The target is a DUF3889 domain-containing protein from Paenibacillus beijingensis, possibly a single domain of it.

Target sequence: MLIWAVPALWAVPSISSAEPSYARFGRIAVKETIAKYGAEVVDYRYDGRFPLPDDMAEERFRLWLRKENREFGVTVHMTIVPSTNRLVSIRWESGTS

The starting design is an 80-residue minibinder with two helices: NEEEELEELRQRLYQRFMREYLRLRRRFLDRVMAAARGFSERIRRRIERILREIMLALMDIFFEEFERVMEELEEAARRQ

The two are predicted to dock like this:
Amino acid sequence: MLIWAVPALWAVPSISSAEPSYARFGRIAVKETIAKYGAEVVDYRYDGRFPLPDDMAEERFRLWLRKENREFGVTVHMTIVPSTNRLVSIRWESGTS
Amino acid sequence: NEEEELEELRQRLYQRFMREYLRLRRRFLDRVMAAARGFSERIRRRIERILREIMLALMDIFFEEFERVMEELEEAARRQ
Repeated sequence: MLIWAVPALWAVPSISSAEPSYARFGRIAVKETIAKYGAEVVDYRYDGRFPLPDDMAEERFRLWLRKENREFGVTVHMTIVPSTNRLVSIRWESGTS
Repeated sequence: NEEEELEELRQRLYQRFMREYLRLRRRFLDRVMAAARGFSERIRRRIERILREIMLALMDIFFEEFERVMEELEEAARRQ
């Protein structure tokens, strides 16, 4: 009963499969970084996808954070399987250079 | 060539939309918390946590719509 209250929502999302990987991973990067640091993200940059050994790749993001009136940057390294866009791991590096 | 230009535009627009979303989120949170200064610190922290969770949930909805519009625009461009 409750899962059928908005059947139009179930009919429309059929085009969501076209989302680019940088968009999906960008949202994940923001959410996971907020959770890790308990901070606000005040600026955002996508650096690109870079090849890694063993048919892996890295999506890389630079995020500028603010917590308790202090601002600092982190670089988010997301290791993925390119053929499936499966996220394998996330690593944070201090700084945005 | 034409498809590469569309993809570059889409990526640039996405990055701009993310930056603007983050700016709006910050301003919204700041304004609500300023309006809540009459409450105790315990209640204000609870309000802030709830609002942060709401804004994160809204991000997915907002960007799902953004991607739908961009896909429609790209399809229209390909037909020309």

The target's site combines a loop (A18 to P20), a helical face (including Y22, A23, R27, V30, K31 and I34) and strand residues (E40 to Y46, and R66). All substitutions are in the binder. The structures and binding effects described here are inferred by computation, not observed in experiments.

## Variant 1: E2A and R68E

The E2A/R68E variant is predicted to bind about as well as the starting design, which remains the running best. Neither position steadily touches the target, before or after.

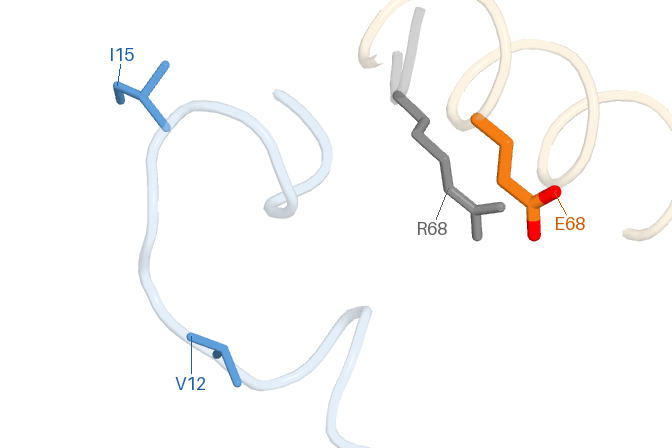
R68E near target V12 and I15, with the old side chain gray, the new one orange and target residues blue. In every panel, a dashed line is a polar contact in that particular model; the text goes by what most predictions agree on, which may be fewer bonds.

## Variant 2: Q11E and E67L

The sequence containing Q11E and E67L is expected to bind far more loosely. In helix 1, E11 keeps glutamine's contacts with target Y22 and Y46 but adds a charge. In helix 2, L67 trades an unfavorable charge pairing with target E19 for packing against P20 and A23. Binder R19 loses its hydrogen bond to the target's Y44 backbone, though the contacts hardly explain so large a drop.

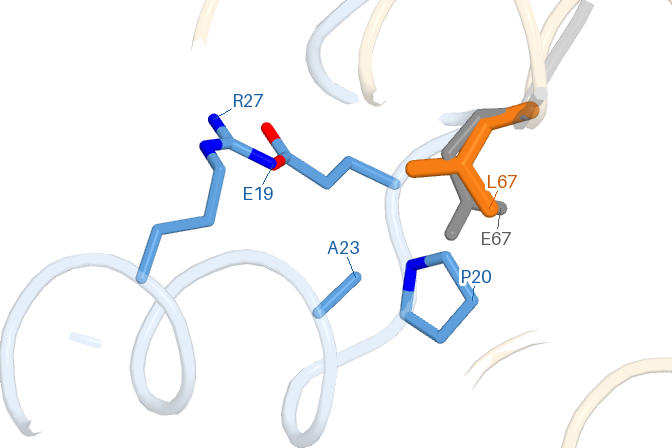
E67L with target E19, P20, A23 and R27.

## Variant 3: R52Y and E67L

R52Y with E67L appears to impair predicted binding severely. Tyrosine cannot keep the salt bridge from helix 2 to target E40, although binder R26 picks one up. L67 again reaches target P20 and A23, and binder R19 again loses its hydrogen bond. Leucine is common to both losses but is never tested alone.

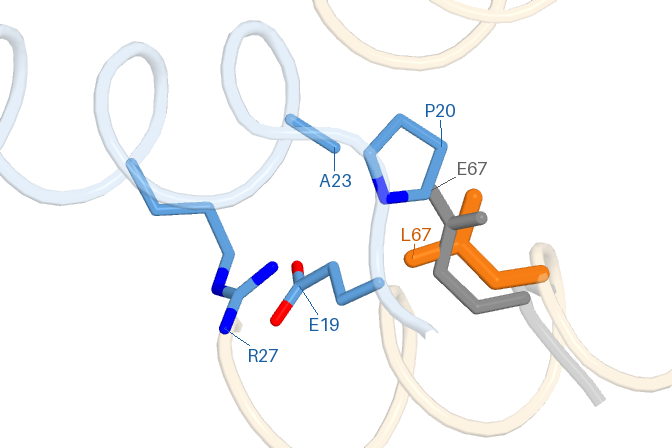
E67L beside target E19, P20, A23 and R27.

## Variant 4: Q11E and F63D

Against the running best, Q11E with F63D sharply lowers computed affinity. The complex is too uncertain to read new contacts. Binder F63 had rested against target R27, and aspartate, despite its complementary charge, lacks that broad aromatic surface. Either substitution could be responsible.

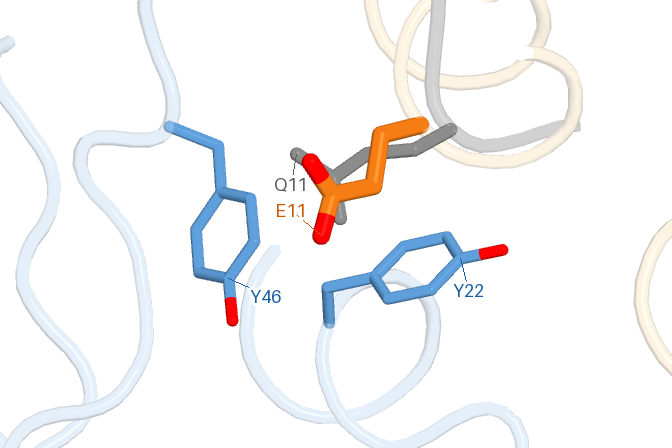
Q11E with target Y22 and Y46.

## Variant 5: Y14Q and M18F

The Y14Q/M18F variant is a much weaker predicted binder. In helix 1, Y14 lies against target Y22, A23 and Y44, whereas glutamine only grazes A23. F18 keeps methionine's contacts with target V30 and Y44 but loses R27. The binder shifts, suggesting that moving the ring from one position to the other spoils the fit.

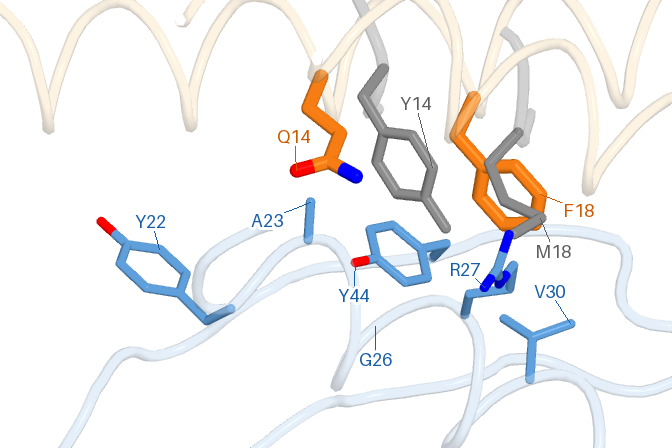
Y14Q and M18F with target Y22, A23, G26, R27, V30 and Y44.

## Variant 6: L56N

The sequence containing L56N binds more tightly in the model and becomes the running best. On helix 2, leucine only brushes target K31 and I34, while asparagine settles against K31. A polar amide plausibly suits this charged neighbor better. Binder R25 and R26 also gain contact with target E40, and R26 hydrogen-bonds to the V41 backbone.

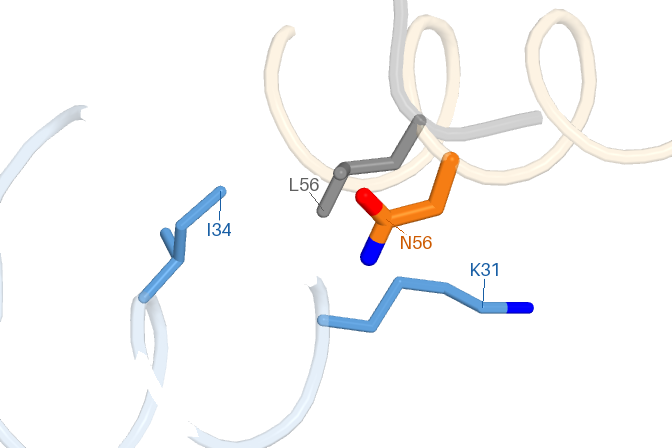
L56N with target K31 and I34.

## Variant 7: R26H and N56S

R26H with N56S appears to impair modelled binding. Arginine, on helix 1, reaches target E40, V41 and V42, but histidine only skims E40 and R66. Serine largely lets go of target K31. Both replacements are shorter, so lost reach is a likely cause.

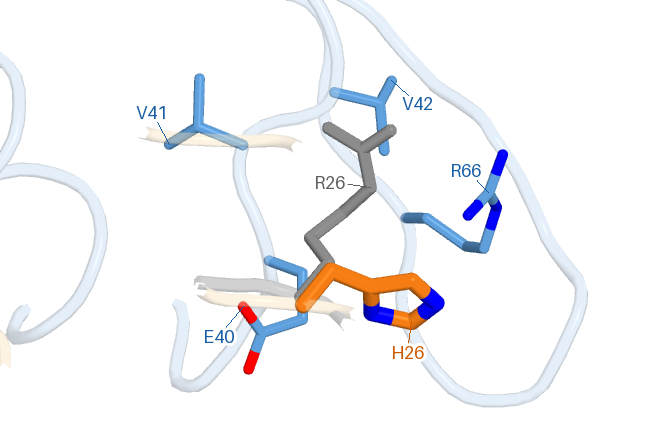
R26H with target E40, V41, V42 and R66.

## Variant 8: E64R and E67H

E64R with E67H raises predicted affinity, and both join L56N in the running best. H67 removes the like-charge pairing with target E19 and extends over P20 and A23. R64 replaces a residue with no steady contact and sits near the positive target R27, an unlikely benefit. Histidine is the more plausible contributor, though it is not isolated. Since leucine also reached P20 and A23, touching them guarantees nothing.

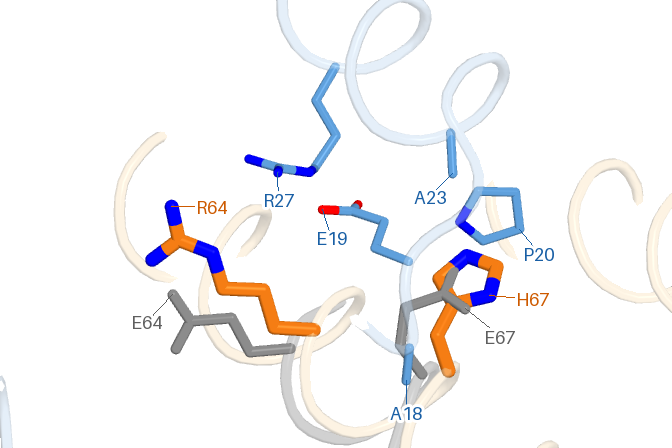
E67H and E64R with target A18, E19, P20, A23 and R27.

## Variant 9: R31E and H67D

The R31E/H67D variant is computed to be weaker than the running best. Binder position 31 has no steady target contact in either form. D67 gives up target P20 and A23 and leaves an acid beside E19, which probably accounts for the loss.

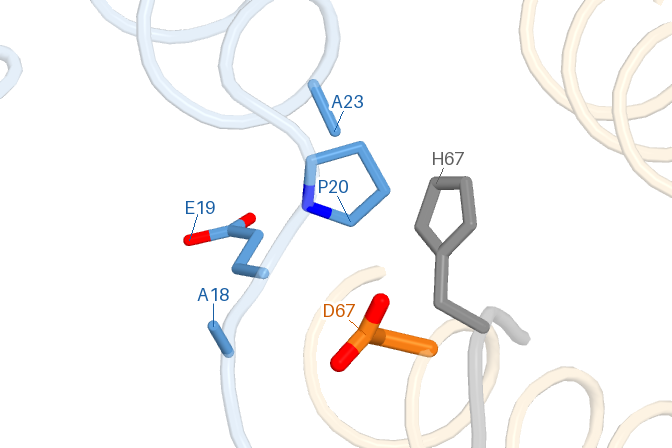
H67D with target A18, E19, P20 and A23.

## Variant 10: L22F and R52K

The sequence containing L22F and R52K is predicted to bind far more loosely, with no reliable placement on the target. L22, on helix 1, had fitted against target V41 and Y44, where phenylalanine may be too bulky. Lysine keeps the charge of R52 but may not reproduce its hold on target I34 and E40.

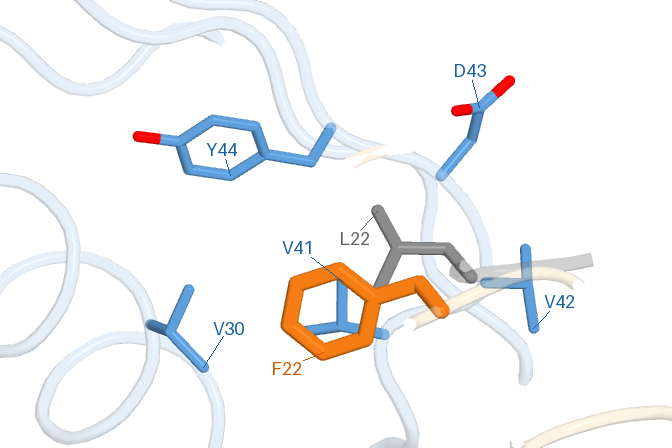
L22F with target V30, V41, V42, D43 and Y44.

## Variant 11: M59Q and R68E

M59Q with R68E appears to impair computed binding greatly. M59, on helix 2, covers target V30 and lies along R27 and K31. Glutamine gains a hydrogen bond to the R27 backbone but abandons V30. Binder position 68 still makes no steady contact, so lost hydrophobic packing is the likelier cause.

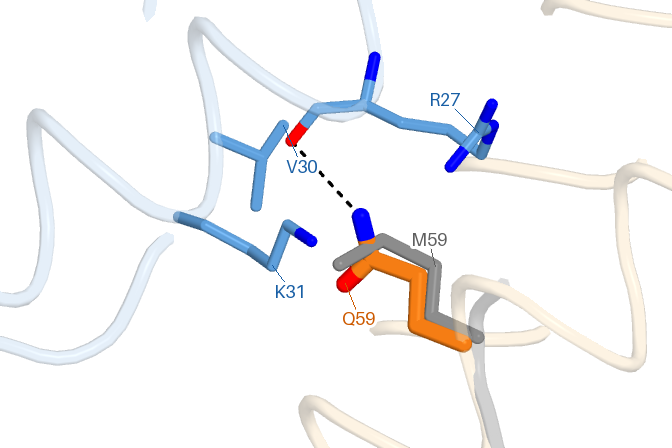
M59Q with target R27, V30 and K31.

## Variant 12: R26E

Relative to the running best, R26E alone lowers predicted affinity steeply. Glutamate turns a like-charge pairing with target R66 into a salt bridge, but forfeits packing against E40 and V42 and the hydrogen bond to V41. Those strand contacts seem to matter more than matching one charge.

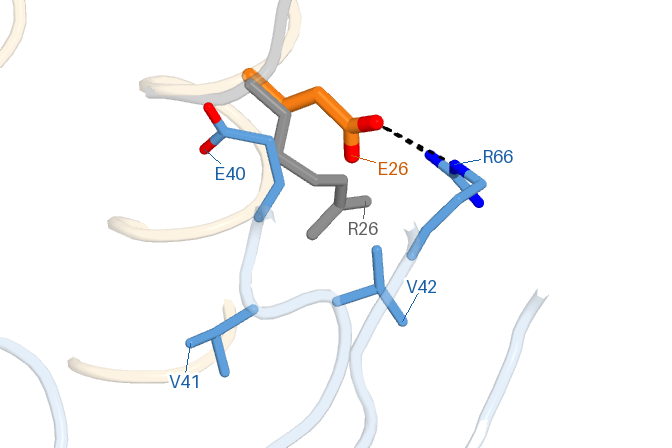
R26E with target E40, V41, V42 and R66.

## Variant 13: H67E and A77E

The H67E/A77E variant is a weaker binder in the model. Binder position 77 makes no steady contact either way. E67 restores the repulsive pairing with target E19 and loses P20 and A23, echoing the aspartate result.

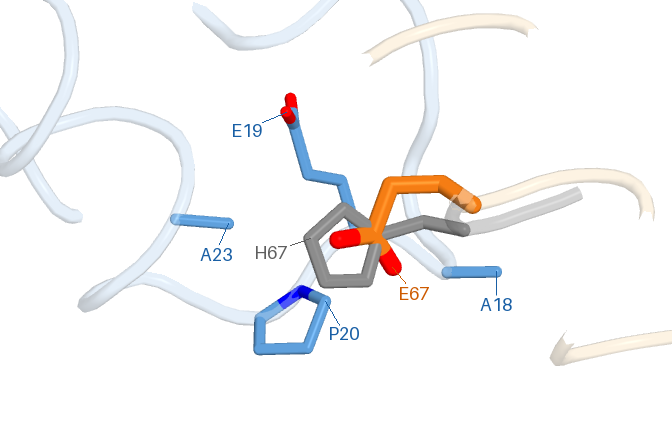
H67E with target A18, E19, P20 and A23.

## Variant 14: D60I

The sequence containing D60I is expected to bind far more loosely. Aspartate, on helix 2, forms salt bridges with target R27 and K31. Isoleucine touches both but offsets neither charge, and the binder shifts. This lone substitution suggests that the acid anchors the helix.

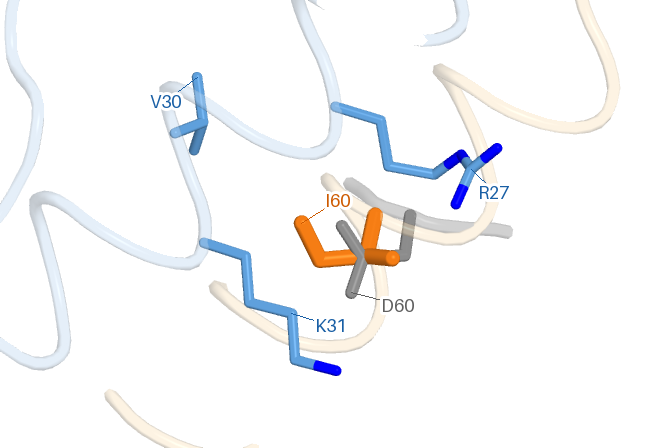
D60I with target R27, V30 and K31, the old binder laid onto the new pose.

## Variant 15: M59N and R64M

M59N with R64M appears to impair predicted binding severely, leaving no dependable model of the complex. Methionine removes a positive charge near target R27, but asparagine is short and polar where M59 covered target V30. The result is consistent with the earlier glutamine, without isolating position 59.

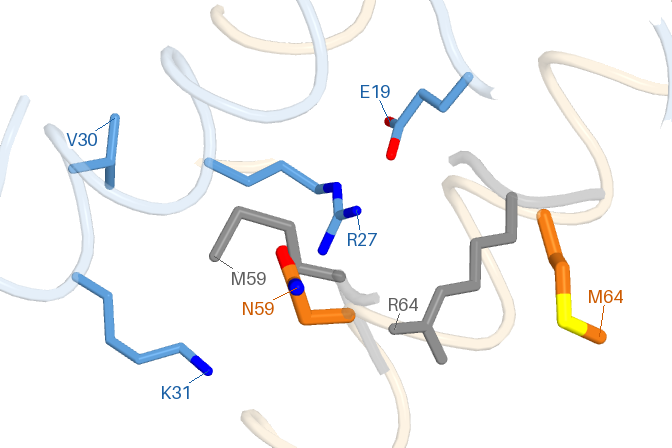
M59N and R64M with target E19, R27, V30 and K31.

## Variant 16: Y14H and E48R

Y14H with E48R raises computed affinity, and both enter the running best. H14 keeps a ring against target Y22 and A23 but gives up Y44. Binder M18 regains target R27, and H67 reaches Y22, so the smaller ring may let its neighbors settle. Binder position 48 has no steady contact, yet its charge reversal could also contribute.

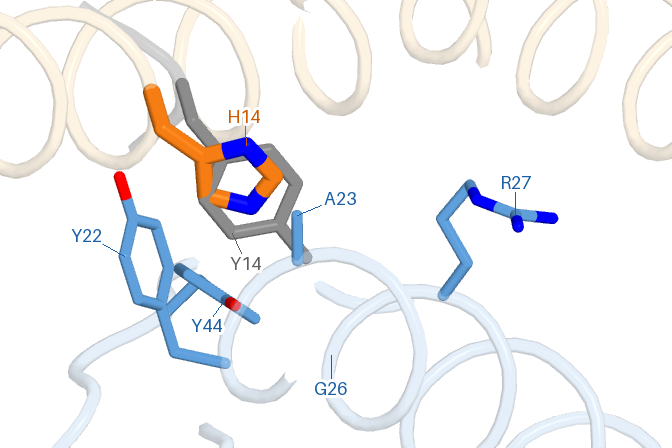
Y14H with target Y22, A23, G26, R27 and Y44.

## Variant 17: L22A and R26H

The L22A/R26H variant is predicted to be much weaker than the running best. Alanine keeps target V41 but no longer reaches Y44. Histidine hydrogen-bonds to target R66 and still touches E40, but loses V42. Both changes thin the packing against the strand, which likely outweighs the new bond.

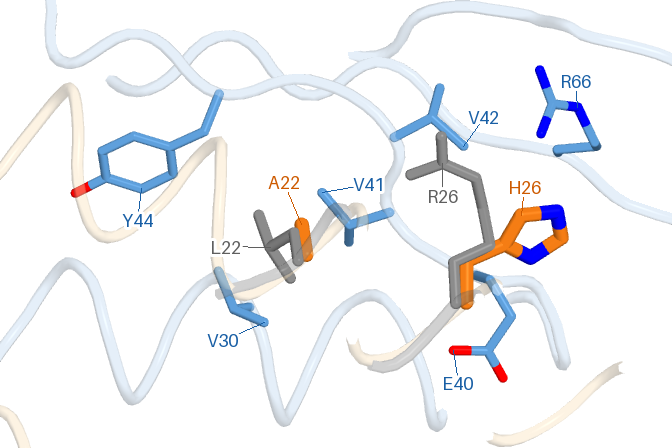
R26H and L22A with target V30, E40, V41, V42, Y44 and R66.

## What the predictions favor

The best design overall is variant 16, which carries Y14H, E48R, L56N, E64R and E67H and is predicted to bind far better than the start.

Final sequence: NEEEELEELRQRLHQRFMREYLRLRRRFLDRVMAAARGFSERIRRRIRRILREIMNALMDIFFREFHRVMEELEEAARRQ

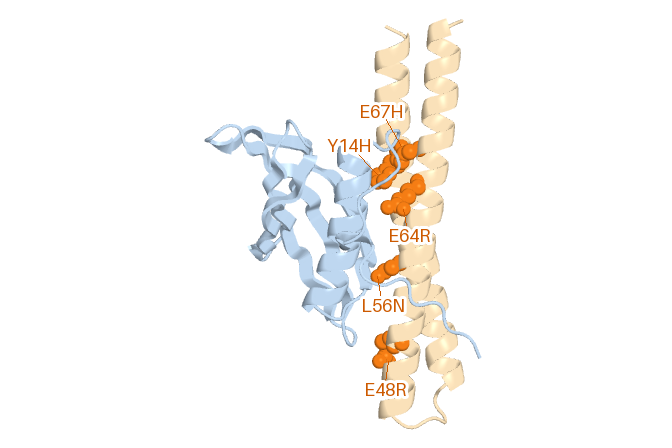
The final complex, with the target pale blue, the binder pale orange and side chains that differ from the start as orange spheres.

Along the target's strand, the predictions favor leucine at binder position 22 and long arginines at 26 and 52 beside target E40. Binder R19, never varied, pairs with target D43. Against the target's helix, they favor methionines at binder positions 18 and 59 over V30, an acid at 60 between R27 and K31, asparagine at 56 and an aromatic ring at 63. Near the target's loop and Y22, they favor histidines at binder positions 14 and 67, with glutamine retained at 11.

The evidence is clearest for binder R26, N56 and D60, each tested by a lone substitution, while the other preferences rest on pairs. The predictions argue against an acid facing target E19, polar side chains over target V30, a hydrophobic replacement for binder D60, and trading the reach of binder R26 for a bond to target R66.